Target, a DUF3244 domain-containing protein from Bacteroidota: MKKYLLITLLILATGVLARAQSSDPLVSNCVMSAGSNTRYLKDFRVQLGKGSSPGEMRYKAQISLWKNTKYRFSMCNSDDSEGQLILTIKDESNKVVLSSFDESTKKVYPFVDFICNKSGIYTLNYDFNEGNQGSGIGVVSMVK

Starting minibinder, 63 residues: QQQQEEEEKILKEYLRLKKKHPKLADEFMDQIIKKYFNQNGEPEFLSVKQFLELFKEFIKSKQ

Folding the sequences together gives this model.
């Protein structure tokens, strides 16, 4: 067995809890906006110029989610953002399981809750509504 | 940009291993979820890299 396995585990363990985002007011305010009944898990900083193609998902991230857990995905915009941050979540079969943007009404939801029924790796596709440029943050929390 | 590409590679490898070991993947999900919850029974954050490494270690332990 390779000796790096133990070192890798120690590095990952020390990095998980020490990297608080308290020095960024956008992050702090967005985390607080998720509600007192939530626990912060992760954030994603998204900054995009104007969209070049219809339907292009311009920012992708992957996250592991656990069965029987309720997650809150919060989206907050920087003050100078032209667009509103939106999220589409896809399962491992590339099926959409949740969206914060309603195409029929053009409504942008500032957060969406997801009850995970199957543990696995999910794709988070962030963009700004209607191809706008923008800047914002996506926060992932567990709902207690 | 580099993190997005790395995570896409991790997703592809996870799916490849899951297809190769479908029963072990099911067992992993059932067993590991309880092992990596905190003392309050709440899930911890795991990066997709950590998730994949745990799955690889689980597969090895069954060979």
């Amino acid at each position: 067995m390779k000796k790096y396995l133990l070192i890798t585990l120690l590095i990952l363990a020390t990095g998980v809890l020490a990297r608080a985002q308290s020095s960024d007011p956008l992050v702090s305010n967005c985390v607080m906006s998720a509600g007192s009944n939530t626990r912060y898990l992760k954030d994603f900083r998204v900054q995009l110029g104007k969209g070049s193609s219809p339907g292009e998902m311009r920012y992708k991230a992957q996250i592991s989610l656990w069965k029987n857990t309720k997650y809150r995905f919060s989206m907050c915009n920087s003050d100078d953002s032209e667009g509103q941050l939106i999220l589409t979540i896809k399962d491992e079969s590339n099926k959409v399981v949740l969206s914060s943007f309603d195409e029929s009404t053009k409504k942008v939801y500032p957060f969406v809750d997801f009850i995970c029924n199957k543990s696995g790796i999910y794709t988070l596709n962030y963009d700004f509504n209607e191809g706008n440029q923008g800047s914002g943050i996506g926060v992932v929390s567990m709902v207690k | 940009q580099q993190q997005q590409e790395e995570e896409e590679k991790i997703l592809k490898e996870y799916l490849r291993l899951k297809k190769k070991h479908p029963k072990l993947a099911d067992e992993f999900m059932d067993q590991i979820i309880k092992k990596y919850f905190n003392q309050n029974g709440e899930p911890e954050f795991l990066s997709v890299k950590q998730f994949l490494e745990l799955f690889k270690e689980f597969i090895k332990s069954k060979q």

The site spanned target strands carrying Arg39, Lys60, Gln62, Ser64 and Ile121, and loops carrying Trp66, Glu92 and Ser119. The binder met it with three helices and the loop between helices 2 and 3. Every structure and change in binding below came from prediction, not experiment. Each round edited the best design so far, called the incumbent.

## Round 1

Leucine was tried in place of Ile33, a helix 2 residue resting against target Trp66 and Lys67. The edit was predicted to be tolerated, and the incumbent stayed. Leucine kept only the Trp66 contact, suggesting that touching Lys67 mattered little.

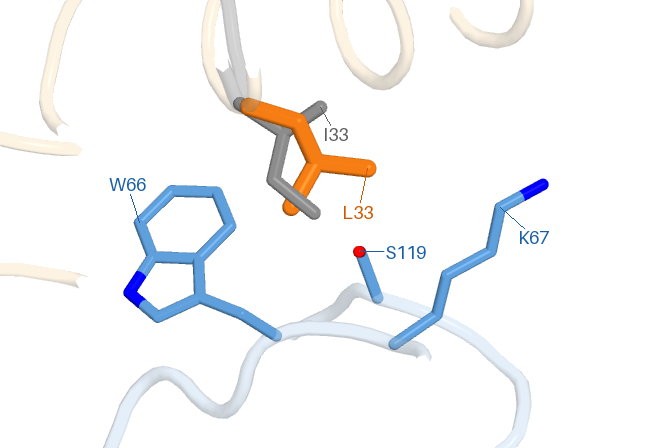
Leucine in place of Ile33 near target Trp66, Lys67 and Ser119, with the old side chain gray, the new orange and the target blue. Only one of the repeated predictions is pictured each time, with dashes for its possible hydrogen bonds; the description keeps to bonds found in a majority of the models.

## Round 2

Helix 1 received glutamate in place of Leu15, which lay against target Glu92. The modelled interface deteriorated sharply, and the binder could not be placed reliably. Setting one acid beside another probably traded packing for repulsion.

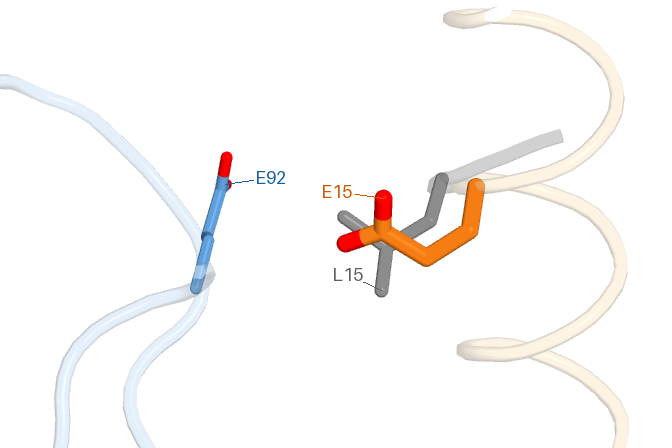
Glutamate in place of Leu15, with target Glu92.

## Round 3

Isoleucine went in place of Val48, which touched target Gln62, Ile63 and Ile121 from helix 3. The modelled interaction was essentially unchanged, so valine stayed. Isoleucine reached the same partners, and its extra carbon apparently added little.

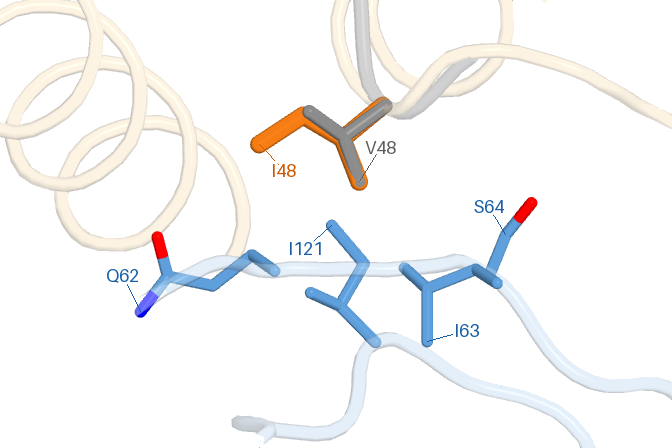
Isoleucine in place of Val48, with target Gln62, Ile63, Ser64 and Ile121.

## Round 4

Tyrosines went in place of both Glu8, which grazed target Lys60 and Gln62, and Phe51, which sat against target Ser64, Trp66 and Ile121. The predicted loss was large. No dependable pose emerged; burying a hydroxyl at position 51 may have been costly, but neither edit was isolated.

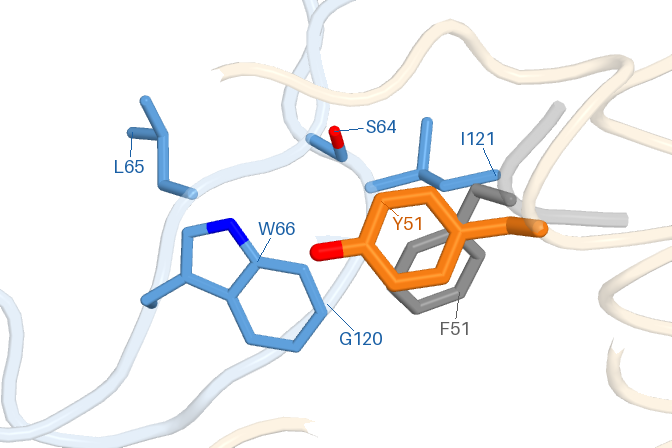
Tyrosine in place of Phe51, overlaid on the earlier pose, with target Ser64, Trp66 and Ile121.

## Round 5

The binder loop received tyrosine in place of Phe45, whose ring lay against target Leu41, Lys42 and Ile63. The modelled interface improved, and this design became the incumbent. Tyrosine kept the same partners, so the contacts did not explain the gain, though a hydroxyl may suit a partly exposed position.

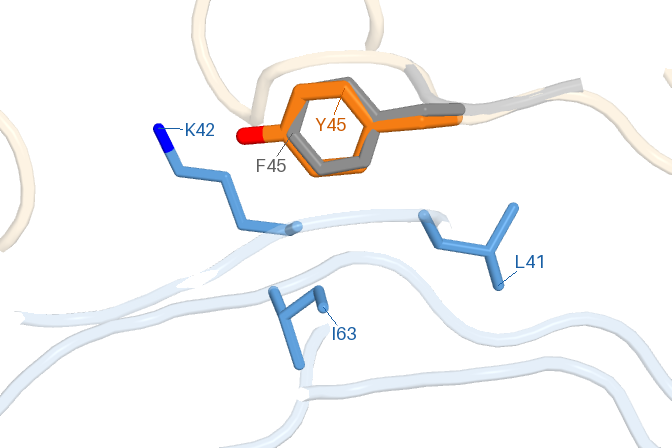
Tyrosine in place of Phe45, with target Leu41, Lys42 and Ile63.

## Round 6

Glycine was tried in place of Leu15, the neighbour of target Glu92. The modelled interaction got weaker. Glycine made no lasting contact, and binder Glu7 lost its hydrogen bond to target Gln62. Removing the side chain probably cost both packing and helix stability.

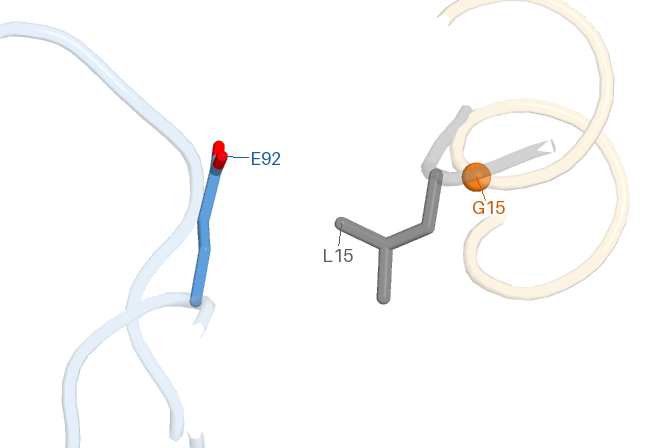
Glycine in place of Leu15, with target Glu92.

## Round 7

Threonine went in place of Leu11, which touched target Gln62 and Ile121, and proline in place of Ser47, a loop residue without a stable target partner. The pair was predicted to be advantageous and was carried forward. Threonine kept both contacts, while proline made none. Proline may have stiffened the approach to helix 3, but the credit could not be divided.

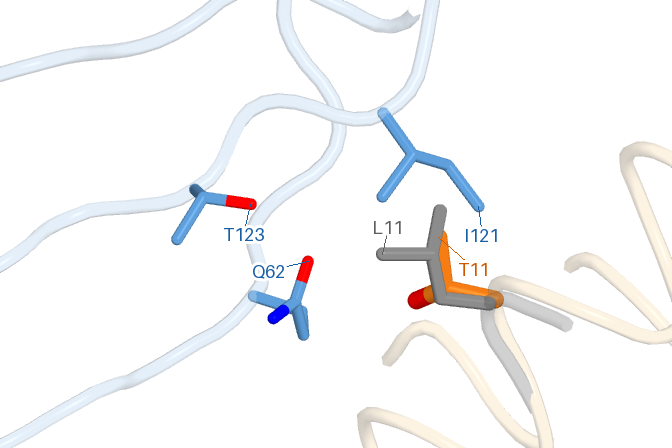
Threonine in place of Leu11, with target Gln62, Ile121 and Thr123.

## Round 8

Helix 2 received leucine in place of Ile33, which touched target Trp66, and methionine in place of Tyr36, which had no consistent contact. The result was a predicted loss. Both new residues reached Trp66, so the contacts offered no explanation. Since leucine alone had been tolerated earlier, suspicion fell on the removal of Tyr36.

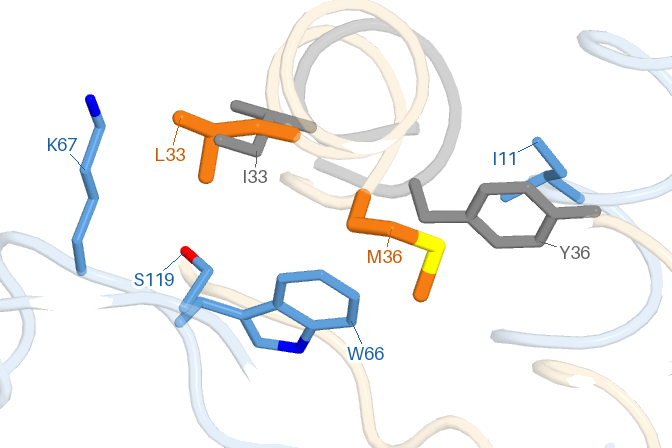
Leucine in place of Ile33 and methionine in place of Tyr36, with the old binder overlaid on the new pose near target Trp66 and Lys67.

## Round 9

Leucine went in place of Met29, which met target Ser119, and serine in place of Tyr45, which lay against target Lys42 and Ile63. The modelled interaction got much weaker. Leucine still met Ser119, but serine only brushed target Leu41 and Lys42. Losing the aromatic ring was the likelier cause, although it was not tested alone.

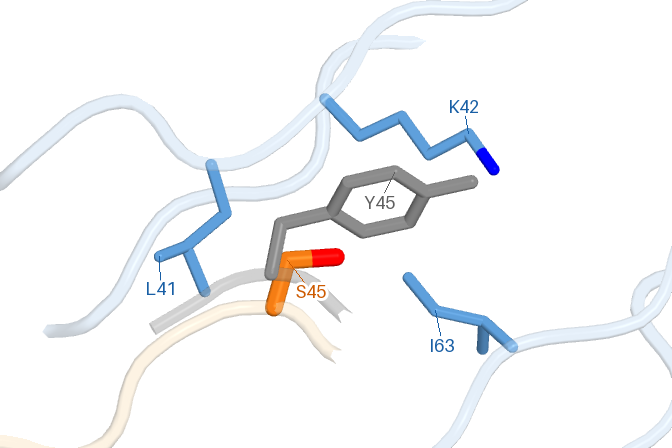
Serine in place of Tyr45, with target Leu41, Lys42 and Ile63.

## Round 10

The loop received aspartate in place of Asn38, which only skimmed target Arg39. This was predicted to be severely damaging. Aspartate found no steady partner, and binder Glu44 lost its salt bridge to Arg39. Another negative charge may have distorted an already acidic loop.

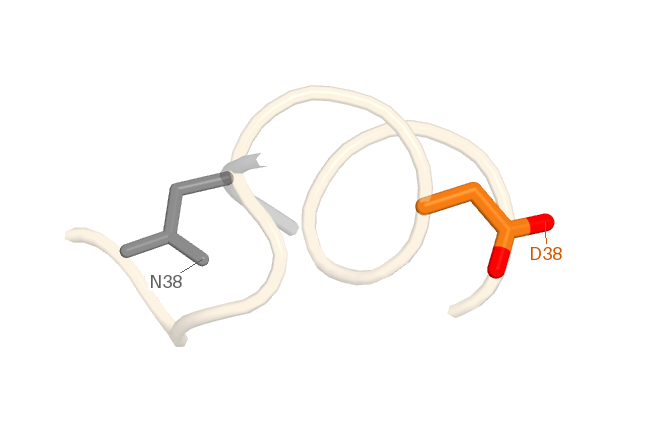
Aspartate in place of Asn38, with the old binder overlaid on the new pose.

## Round 11

Glutamate in place of Leu15, still resting on target Glu92, was tried on the current incumbent. The modelled interface deteriorated. This time the two acids were seen close together, supporting the repulsion inferred in round 2.

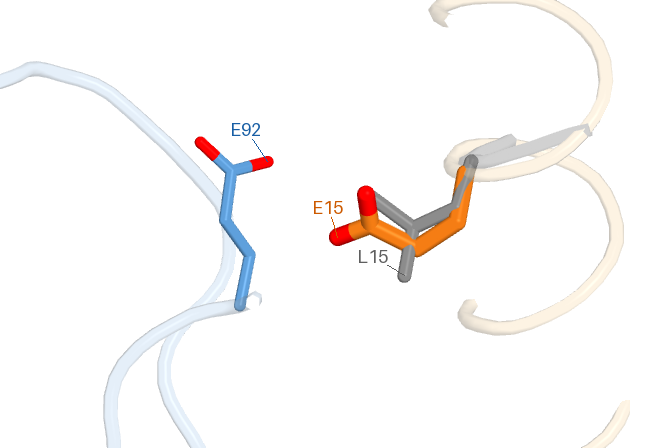
Glutamate in place of Leu15, beside target Glu92.

## Round 12

Glycine went in place of Glu7, which hydrogen-bonded to the backbone of target Gln62, and phenylalanine in place of Glu42, which formed a salt bridge with target Arg39 and touched Met142. A large predicted loss followed. The new residues scarcely reached Gln62 and Arg39, respectively. Two polar anchors had vanished together, and either could have been responsible.

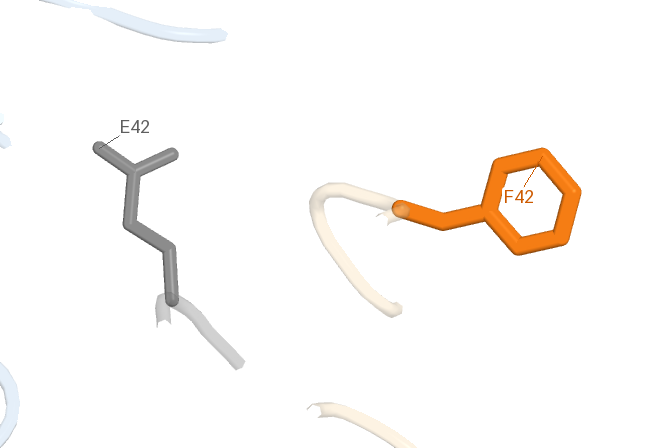
Phenylalanine in place of Glu42, with the old binder overlaid on the new pose.

## Round 13

Helix 2 received glutamine in place of Met29, which leaned on target Ser119. The modelled interaction got weaker. Yet glutamine added a contact with target Lys118 and a hydrogen bond to the Ser119 backbone. Perhaps these did not repay the cost of stripping water from an amide.

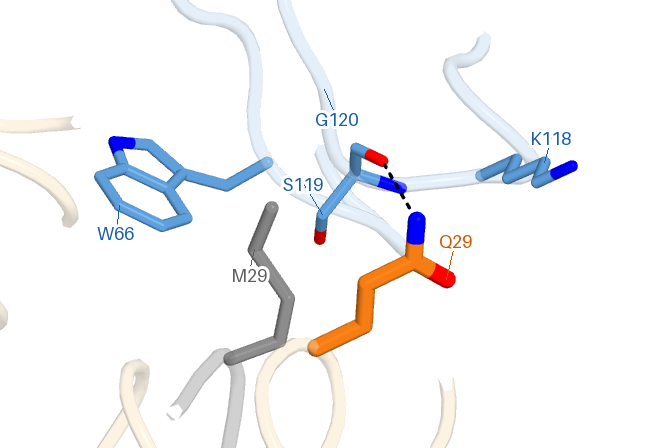
Glutamine in place of Met29, with target Trp66, Lys118, Ser119 and Gly120.

## Round 14

Tryptophan went in place of Tyr14, which touched target Ile121, and valine in place of Phe51, which met target Ser64, Trp66 and Ile121. The modelled interface improved, and both edits joined the incumbent. Tryptophan kept Ile121 and hydrogen-bonded to target Glu92, while valine retained only Trp66. The larger and smaller side chains may have complemented each other, but neither was tried separately.

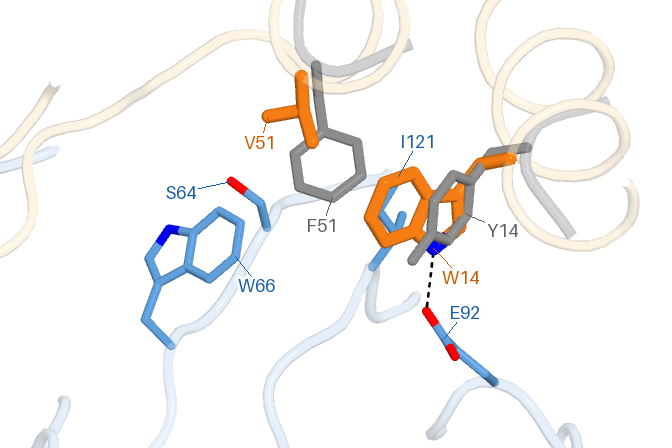
Tryptophan in place of Tyr14 and valine in place of Phe51, with target Ser64, Trp66, Glu92 and Ile121.

## Round 15

Alanine went in place of Thr11, then touching target Ile121, and valine in place of Met29, then touching target Trp66 and Ser119. The pair was predicted to be tolerated but was not kept. Alanine met target Gln62 instead, and valine preserved both of methionine's contacts, suggesting some freedom of size at these positions.

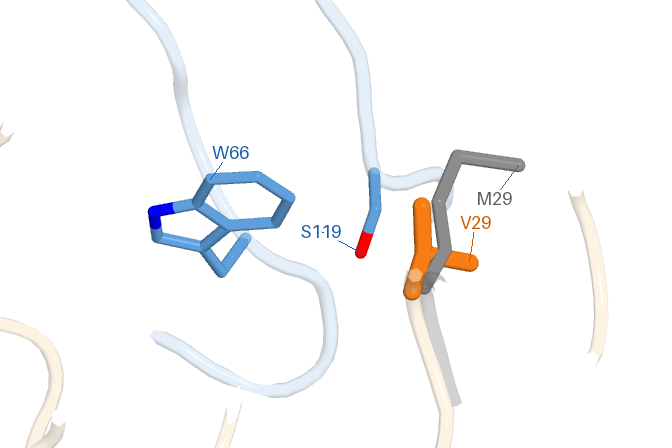
Valine in place of Met29, with target Trp66 and Ser119.

## Round 16

Helix 1 received tryptophan in place of Glu7, the hydrogen-bond partner of the target Gln62 backbone. The edit was predicted to be damaging. Tryptophan spread over target Lys60, Ala61 and Gln62, but that bond disappeared, as did the one from the backbone of binder Leu46 to target Ser64. Added bulk apparently could not replace these bonds.

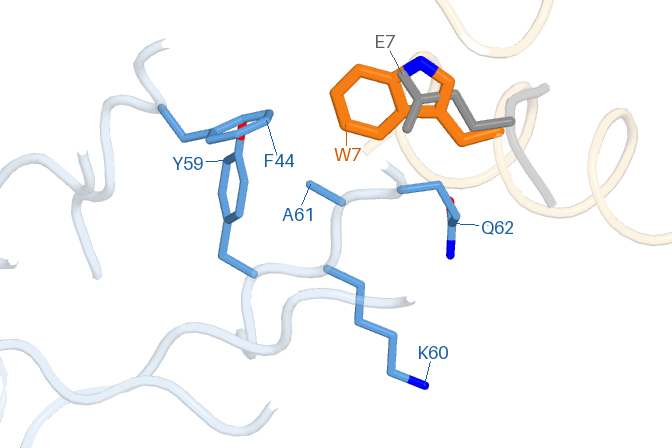
Tryptophan in place of Glu7, with target Lys60, Ala61 and Gln62.

## Round 17

Glutamate was tried in place of Gln4, which lay against target Lys60 near the start of helix 1. There was no clear predicted gain or loss, and the incumbent stood. Glutamate touched Lys60 without forming a salt bridge, perhaps because water screened the charges.

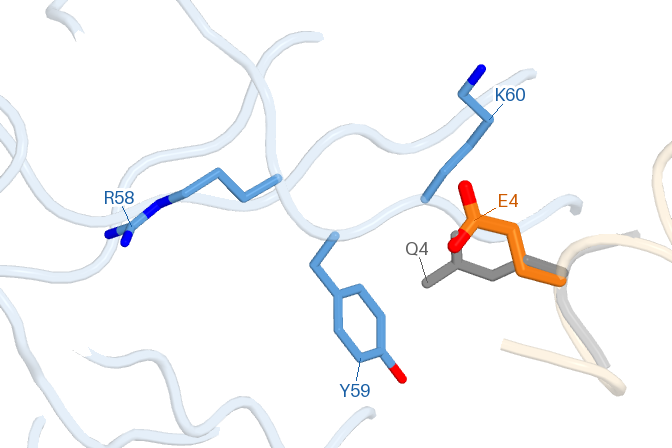
Glutamate in place of Gln4, with target Arg58, Tyr59 and Lys60.

## Round 18

Aspartate went in place of Glu42, partner of target Arg39 and Met142, and methionine in place of Leu46, whose backbone bonded to target Ser64. The modelled interface deteriorated. Methionine kept the backbone bond, but aspartate lost the Arg39 salt bridge, and packing around target Trp66 thinned. The shorter acid probably lacked reach, though methionine may have contributed.

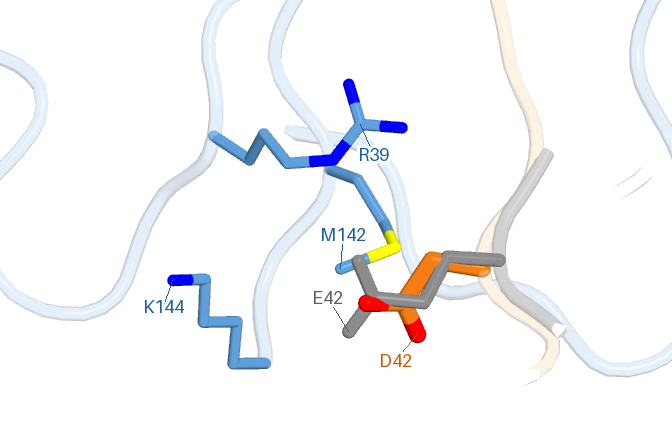
Aspartate in place of Glu42, with target Arg39, Met142 and Lys144.

## What the predictions favored

The best design was the incumbent from round 14, a large predicted gain over the start, carrying Thr11, Trp14, Tyr45, Pro47 and Val51: QQQQEEEEKITKEWLRLKKKHPKLADEFMDQIIKKYFNQNGEPEYLPVKQVLELFKEFIKSKQ

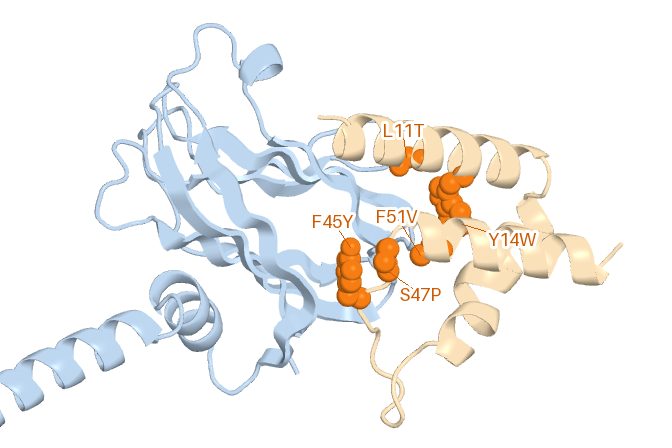
The final complex, with the target pale blue, the binder pale orange and side chains that differ from the start as orange spheres.

The predictions favored well-placed polar anchors: binder Glu7 at the target Gln62 backbone, binder Glu42 and Glu44 at target Arg39, and the binder Leu46 backbone at target Ser64. Around these, they favored an aromatic ring at binder position 45, preferably tyrosine, a branched hydrophobic residue at 48, and nonpolar side chains at 29, 33, 37 and 51 around target Trp66. Target Glu92 was best met by binder Trp14, Leu15 and Lys18, offering a hydrogen bond, packing and opposite charge. Trp14 with Val51, and Thr11 with Pro47, were supported only as pairs.

In the binder, the predictions disfavored glutamate or glycine at 15, aspartate at 38, glutamine at 29 and tryptophan at 7. Paired edits also cautioned against replacing Glu42 or Tyr36, removing the ring at 45, or putting tyrosines at both 8 and 51. Extra contacts alone did not guarantee a predicted gain.